The target is a pentapeptide repeat protein from the Planctomycetaceae family of bacteria. Its binding site is made mostly of loops, and the binder is a helical miniprotein of 90 residues.

Target sequence: MNDDIDGEELLRRYSNGERVFVGVCLADGSVLEGANLQGTTFQDGFFSDIDARRTNLQGVTFRNMNLKCTDFRGADLTDAVFENVLIEHAAFKGAVVTNTVFTGMMFHGQEIKGFRPDEWDWDDSPA

Starting binder: MSIEEQIEVFARKVREGEETGDWSGARAAFRELLRYELEGGLREDFSRFIGRSRAALRAIMAGERAREQVRRLLKDIENFLEKVRAEARR

Predicted structure:
């Protein structure tokens, strides 16, 4: 298990110039809403169930990441790359996806082809 | 830890939350479940279980019909745990 860091520590490291995060797991309750993480690579980590609404993620790369349940609504994903990620129950409604690349995306054990994240929205409401 | 054991932890933490009003343990246990990937016939059931559990926990912590949501969450946990146990016996 890699070290868990919270959102404040992640943003502190970003503000100090760090742009490549390998094996990083965001702590439960981390909030990234509205933050700036543009140009960053996240690889081999765990960012599941994170509030990333309206985050500036321009040019970000998520590679081999567990992003299940993460909320990207309204995020700016211009030029972002999602490569081999777990995205079950993630939300993308209202995200900007200009030139965004999605490869190897899996949902319910099936690779999603033609993934349209700006139309993707989950309904996890209790019955 | 096996998925079965992690689900049992999750159930225990939900019951502790009901008794104490502190849901941090249930939330943490839920996030640990997100690290698992199941194969075969359980894959889709697990995905639905995750989605329903997440929604129930959010409602519980927001105070929205919390008692009803706890009942439903524990029922969902029991149902999925039985499916996991049944699959392990195959």
């Amino acid at each position: 298990m890699n070290d868990d860091i919270d959102g404040e520590e992640l943003l502190r490291r970003y503000s100090n110039g760090e742009r490549v995060f390998v094996g990083v797991c965001l702590a439960d309750g981390s909030v990234l809403e509205g933050a700036n993480l543009q140009g960053t690579t996240f690889q081999d980590g765990f960012f599941s169930d994170i509030d990333a609404r309206r985050t500036n993620l321009q040019g970000v790369t998520f590679r081999n990441m567990n992003l299940k349940c993460t909320d990207f609504r309204g995020a700016d994903l211009t030029d972002a790359v999602f490569e081999n990620v777990l995205i079950e129950h993630a939300a993308f409604k209202g995200a900007v996806v200009t030139n965004t690349v999605f490869t190897g995306m899996m949902f319910h054990g099936q690779e999603i082809k033609g993934f349209r994240p700006d139309e993707w929205d989950w309904d996890d409401s209790p019955a | 830890m096996s998925i079965e054991e992690q689900i049992e932890v999750f159930a225990r933490k939900v019951r502790e939350g009901e008794e104490t009003g502190d849901w941090s343990g249930a939330r943490a246990a839920f996030r640990e479940l997100l690290r698992y990937e199941l194969e075969g016939g359980l894959r889709e059931d697990f995905s639905r279980f995750i989605g329903r559990s997440r929604a129930a926990l959010r409602a519980i912590m927001a105070g929205e019909r919390a008692r009803e949501q706890v009942r439903r969450l524990l029922k969902d946990i029991e149902n999925f745990l039985e499916k996991v146990r049944a699959e392990a016996r195959r």

The site offers acids (Asp28, Asp49, Glu88, Asp124), a nonpolar patch (Phe46, Cys69), and Lys68, His89 and His108. The binder meets it mainly with helices 2 and 3 and the loop between them. All structures and outcomes here come from prediction, and none from the lab.

## Mutant 1: E37N

E37N, in the binder loop after helix 2, is predicted to be harmless. Glu37 rests against the target's Leu86, while the shorter, neutral Asn hydrogen-bonds to Lys68 instead. The trade appears even, and the starting design remains the running best.

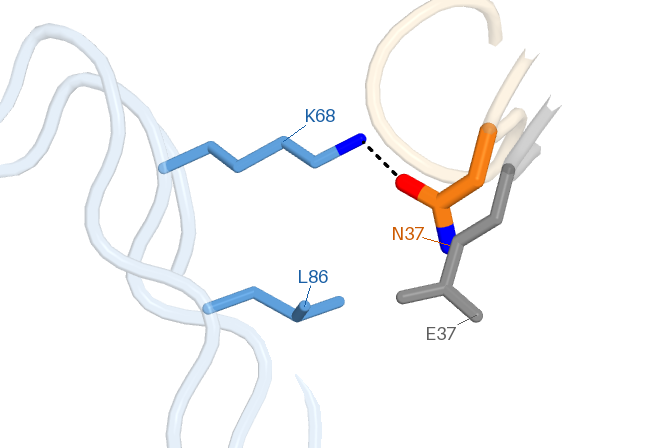
E37N beside the target's Lys68 and Leu86, with the old side chain gray, the new one orange and target residues blue. Throughout, dashed lines are the polar contacts of just the one model drawn; a bond that most other predictions lack is treated as absent in the text.

## Mutant 2: R27Y

With R27Y in helix 2, predicted binding is stronger. Arg27 forms a salt bridge with the target's Asp28. Tyr gives that up, but lies against both Asp28 and Asp49 and hydrogen-bonds to Asp49, so its ring and hydroxyl may suit this acidic pair better than a flexible charge.

Farther away, the binder's Glu37 gains hydrogen bonds to the target's His108, while the binder's Ser47 loses its bond to that histidine. This mutant becomes the running best.

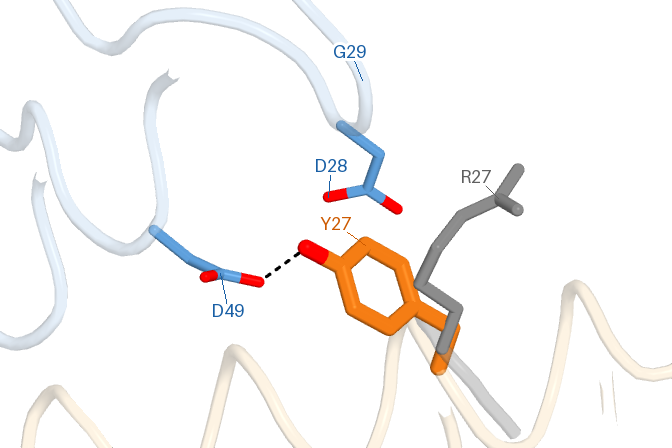
R27Y with the target's Asp28, Gly29 and Asp49.

## Mutant 3: Y36F and R72M

Combining Y36F in the loop with R72M in helix 4 ranks far lower, and the complex cannot be modelled with confidence. Tyr36 bonds to the target's Lys68 through its backbone, which Phe could also do, and Arg72 only grazes the target's Pro126. These contacts don't explain the drop, and either swap could be responsible.

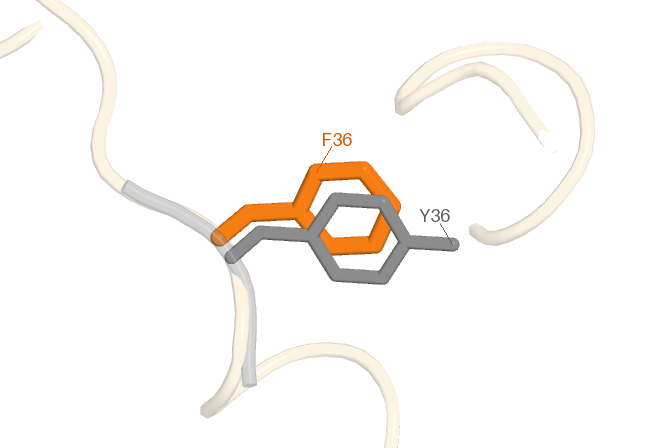
Y36F, with no target residue close enough to draw.

## Mutant 4: R31Q

R31Q, in helix 2, is predicted to be very harmful. Arg31 hydrogen-bonds to the backbone of the target's Leu26 and Ser48, leans on Phe46 and Asp28, and forms a salt bridge with Asp28. With Gln, no reliable binding arrangement emerges. It probably lacks the reach, charge and hydrogen-bond donors to hold this network together.

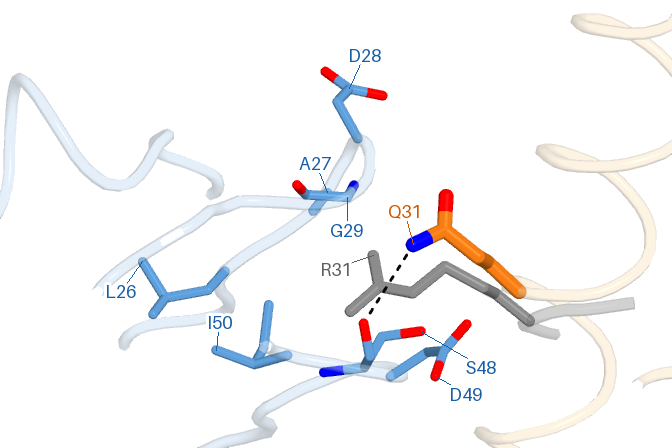
R31Q among target residues including Leu26, Asp28, Ser48 and Asp49.

## Mutant 5: G25A

Predicted binding is about unchanged by G25A in helix 2. Neither Gly nor Ala makes lasting contact with the target. Ala generally suits helices better, but no benefit shows here, and the swap is not kept.

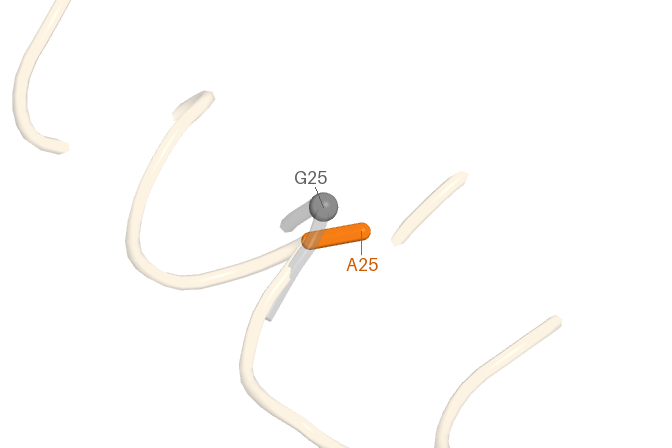
G25A, with no target residue near enough to show.

## Mutant 6: W23F and A28S

The pair W23F, in the loop before helix 2, and A28S, within that helix, ranks higher. The binder's Ala28 only brushes the target's Asp28, whereas Ser offers it a hydrogen bond. Position 23 has no persistent target contact as either Trp or Phe.

The new bond is a plausible source of the gain, but neither swap is tested alone. Both join Tyr27 in the running best.

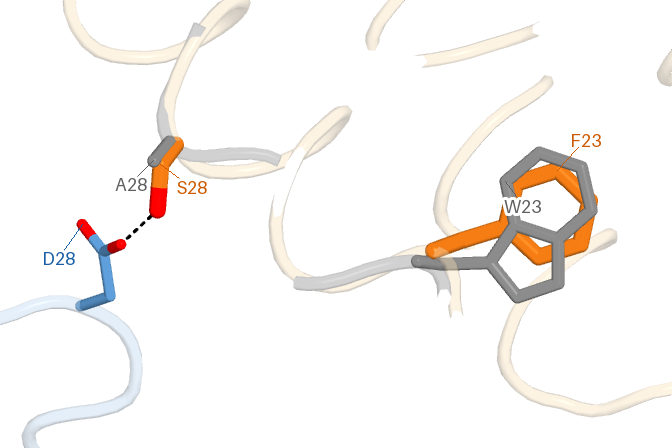
A28S and W23F, with the target's Asp28.

## Mutant 7: R48D and R54H

Two helix 3 swaps, R48D and R54H, together weaken predicted binding. Position 48 stays clear of the target before and after. Arg54, however, forms salt bridges with the target's Asp49 and Asp124 and hydrogen-bonds to the backbone of Cys69. His bonds to Asp49 and sits against Cys69 and Trp122, without the salt bridges.

The binder also shifts, and its Glu37 loses a salt bridge that the running best makes with the target's Lys68. Losing Arg54 is the likelier cause, though the pair can't establish that.

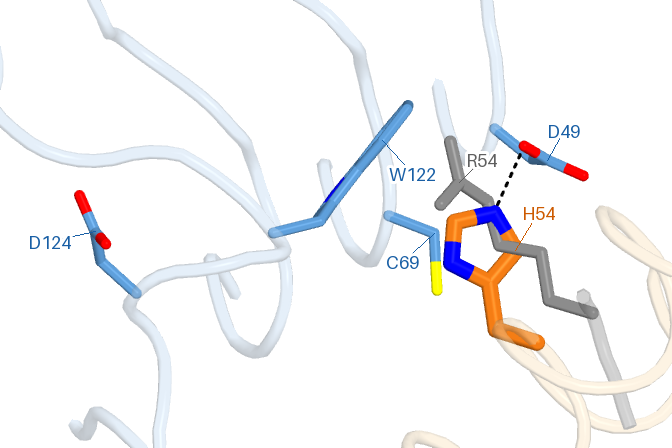
R54H with the target's Asp49, Cys69, Trp122 and Asp124.

## Mutant 8: E37F and S47D

A far lower ranking follows E37F in the loop plus S47D in helix 3, with no dependable placement of the binder. In the running best, Glu37 pairs with the target's Lys68 and hydrogen-bonds to His108, while Ser47 hydrogen-bonds to Glu88 and His89. Phe cannot make Glu's polar contacts, and Asp would put a negative charge beside Glu88. Either could account for the loss.

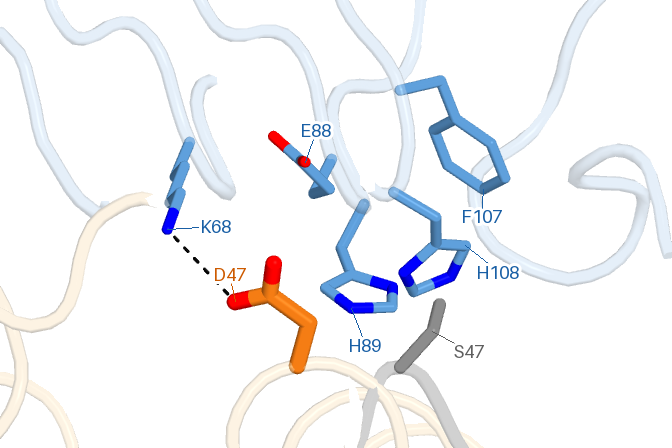
S47D near target residues including Glu88, His89, Phe107 and His108.

## Mutant 9: E68A

E68A in helix 4 is predicted to be harmless. Neither side chain engages the target steadily, which may be why the charge is dispensable. The running best stays as it is.

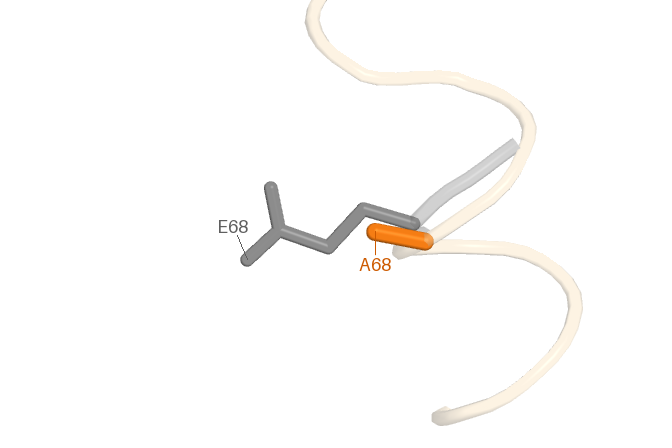
E68A, with no target residue within drawing range.

## Mutant 10: E37A and Q69E

Predicted binding is much weaker with E37A in the loop and Q69E in helix 4, and the binder's position becomes uncertain. Ala lacks the carboxylate that links Glu37 to the target's Lys68 and His108. Gln69 only skims the target's Pro126 and Ala127, though Glu would add negative charge near that acidic tail. The two effects can't be separated.

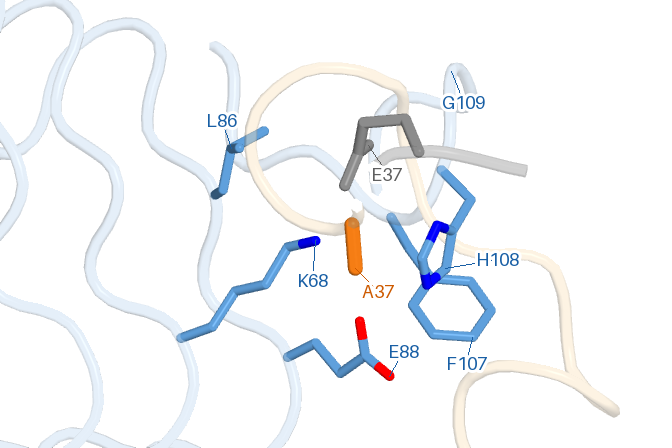
E37A laid onto the earlier design's pose, with target residues including Lys68, Leu86, Glu88 and His108.

## Mutant 11: Y27R

Y27R restores the original helix 2 residue and ranks far lower. Arg regains its salt bridge with the target's Asp28 but gives up Tyr's contacts with Asp49. Meanwhile, the binder's Arg31 loses its own salt bridge to Asp28, and Glu37 loses its hydrogen bonds to the target's His108.

The two arginines may compete for one acid. Either way, Tyr is favored both with and without Phe23 and Ser28 in the binder.

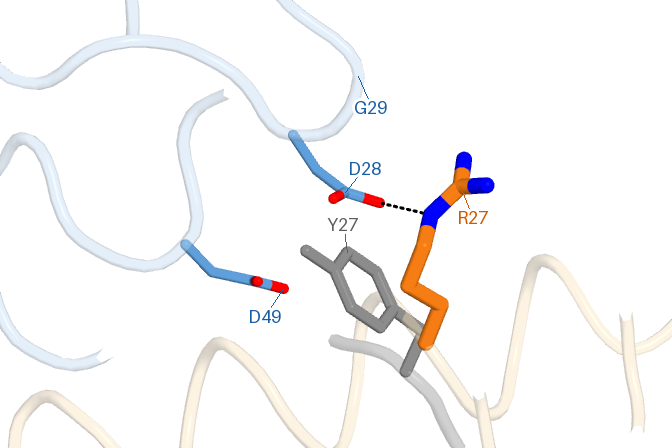
Y27R with the target's Asp28, Gly29 and Asp49.

## Mutant 12: E37R and F46H

Together, E37R in the loop and F46H in helix 3 are predicted to be very harmful, and the model finds no convincing complex. Arg would face the target's Lys68 with a like charge where Glu37 supplies an opposite one. The binder's Phe46 rests on the target's His108, and a smaller, more polar ring may cover it less well. Both explanations remain possible.

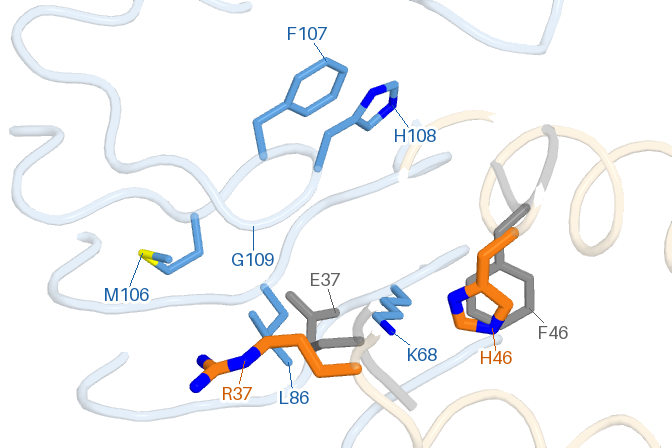
E37R and F46H with target residues including Lys68, Leu86, Phe107 and His108.

## Mutant 13: E37S and A55Q

The mutant carrying E37S in the loop and A55Q in helix 3 ranks far lower, with no trustworthy fit to the target. Ser is probably too short to span the target's Lys68 and His108 as Glu37 does. Ala55 nestles against the target's Asp124 and Pro126, where Gln may be too bulky.

Every replacement of Glu37 in this running best comes with a second swap, and Asn is tolerated in the starting design, so the case for Glu is only suggestive.

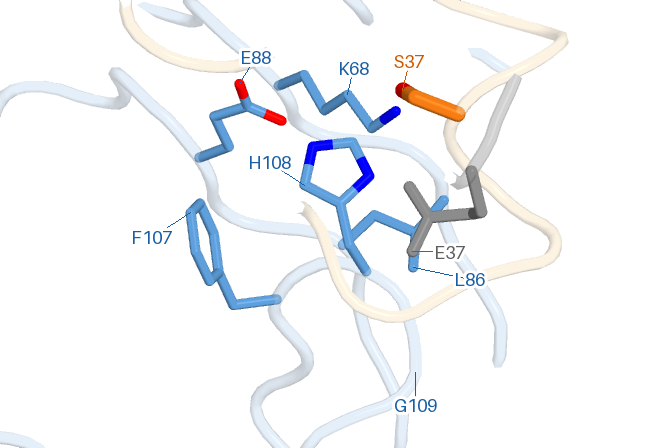
E37S laid onto the earlier design's pose, near target residues including Lys68, Leu86 and His108.

## Mutant 14: R54H

On its own, R54H in helix 3 makes predicted binding much weaker. His again bonds to the target's Asp49 and touches Cys69 and Trp122, but loses Arg's salt bridges to Asp49 and Asp124 and its bond to the Cys69 backbone. The binder's Glu37 also loses its hydrogen bonds to His108.

A long, positive side chain seems necessary between these acids. The contacts don't make clear why the drop is milder alongside R48D.

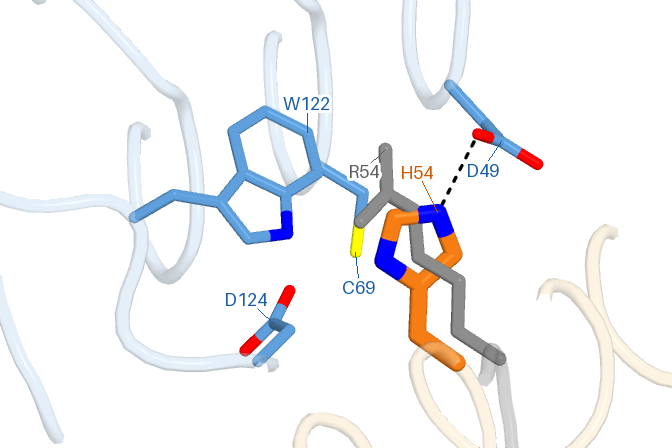
R54H alone, with the target's Asp49, Cys69, Trp122 and Asp124.

## Mutant 15: A59D

A59D in helix 3 is predicted to be very harmful. Ala59 lightly touches the target's Pro126, and Asp makes no stable contact. At the other end of the interface, the binder's Glu37 comes away from His108. Repulsion from the target's acidic tail might nudge the binder, but the local contacts alone don't explain so large a loss.

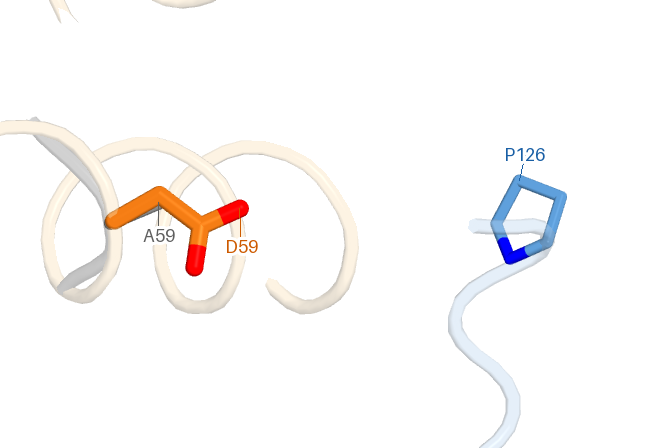
A59D with the target's Pro126.

## Mutant 16: R35S

R35S in helix 2 ranks far lower, and the predicted arrangement is no longer reliable. Arg35 lies against the target's Phe46 without forming a salt bridge. Its long side chain probably helps cover that aromatic ring, which Ser is too small to do.

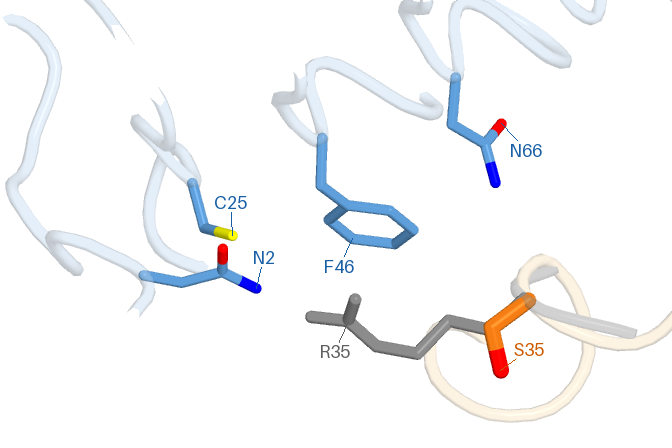
R35S laid onto the earlier design's pose, with the target's Asn2, Cys25, Phe46 and Asn66.

## What the target wants

The overall best is mutant 6, which carries W23F, R27Y and A28S. It ranks far higher than the start, and its interface is predicted with confidence.

Final binder: MSIEEQIEVFARKVREGEETGDFSGAYSAFRELLRYELEGGLREDFSRFIGRSRAALRAIMAGERAREQVRRLLKDIENFLEKVRAEARR

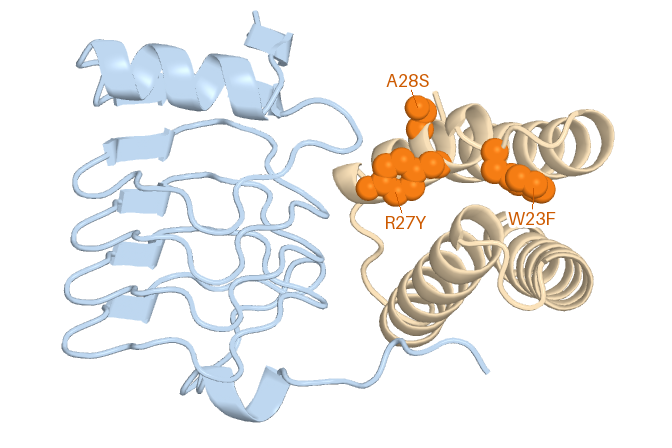
The final complex, with the target pale blue, the binder pale orange and side chains that differ from the start as orange spheres.

On helix 2, the predictions favor Tyr27 across the target's Asp28 and Asp49, Arg31 linking Asp28 to nearby backbone, and the long Arg35 over Phe46. On helix 3, they favor Arg54 between the target's Asp49 and Asp124. Single swaps support each of these choices.

Paired swaps give softer support for small hydroxyl side chains at binder positions 28 and 47, an acid at 37 facing the target's Lys68 and His108, an aromatic ring at 46 and a small residue at 55. The binder's Leu34 covers the target's Phe46 and Cys69, but is never varied.

The predictions argue against shortening the binder's Arg31, Arg35 or Arg54, returning Arg to position 27, or placing Asp at 59 near the target's acidic tail. Away from the interface, Ala at 25 or 68 makes little predicted difference.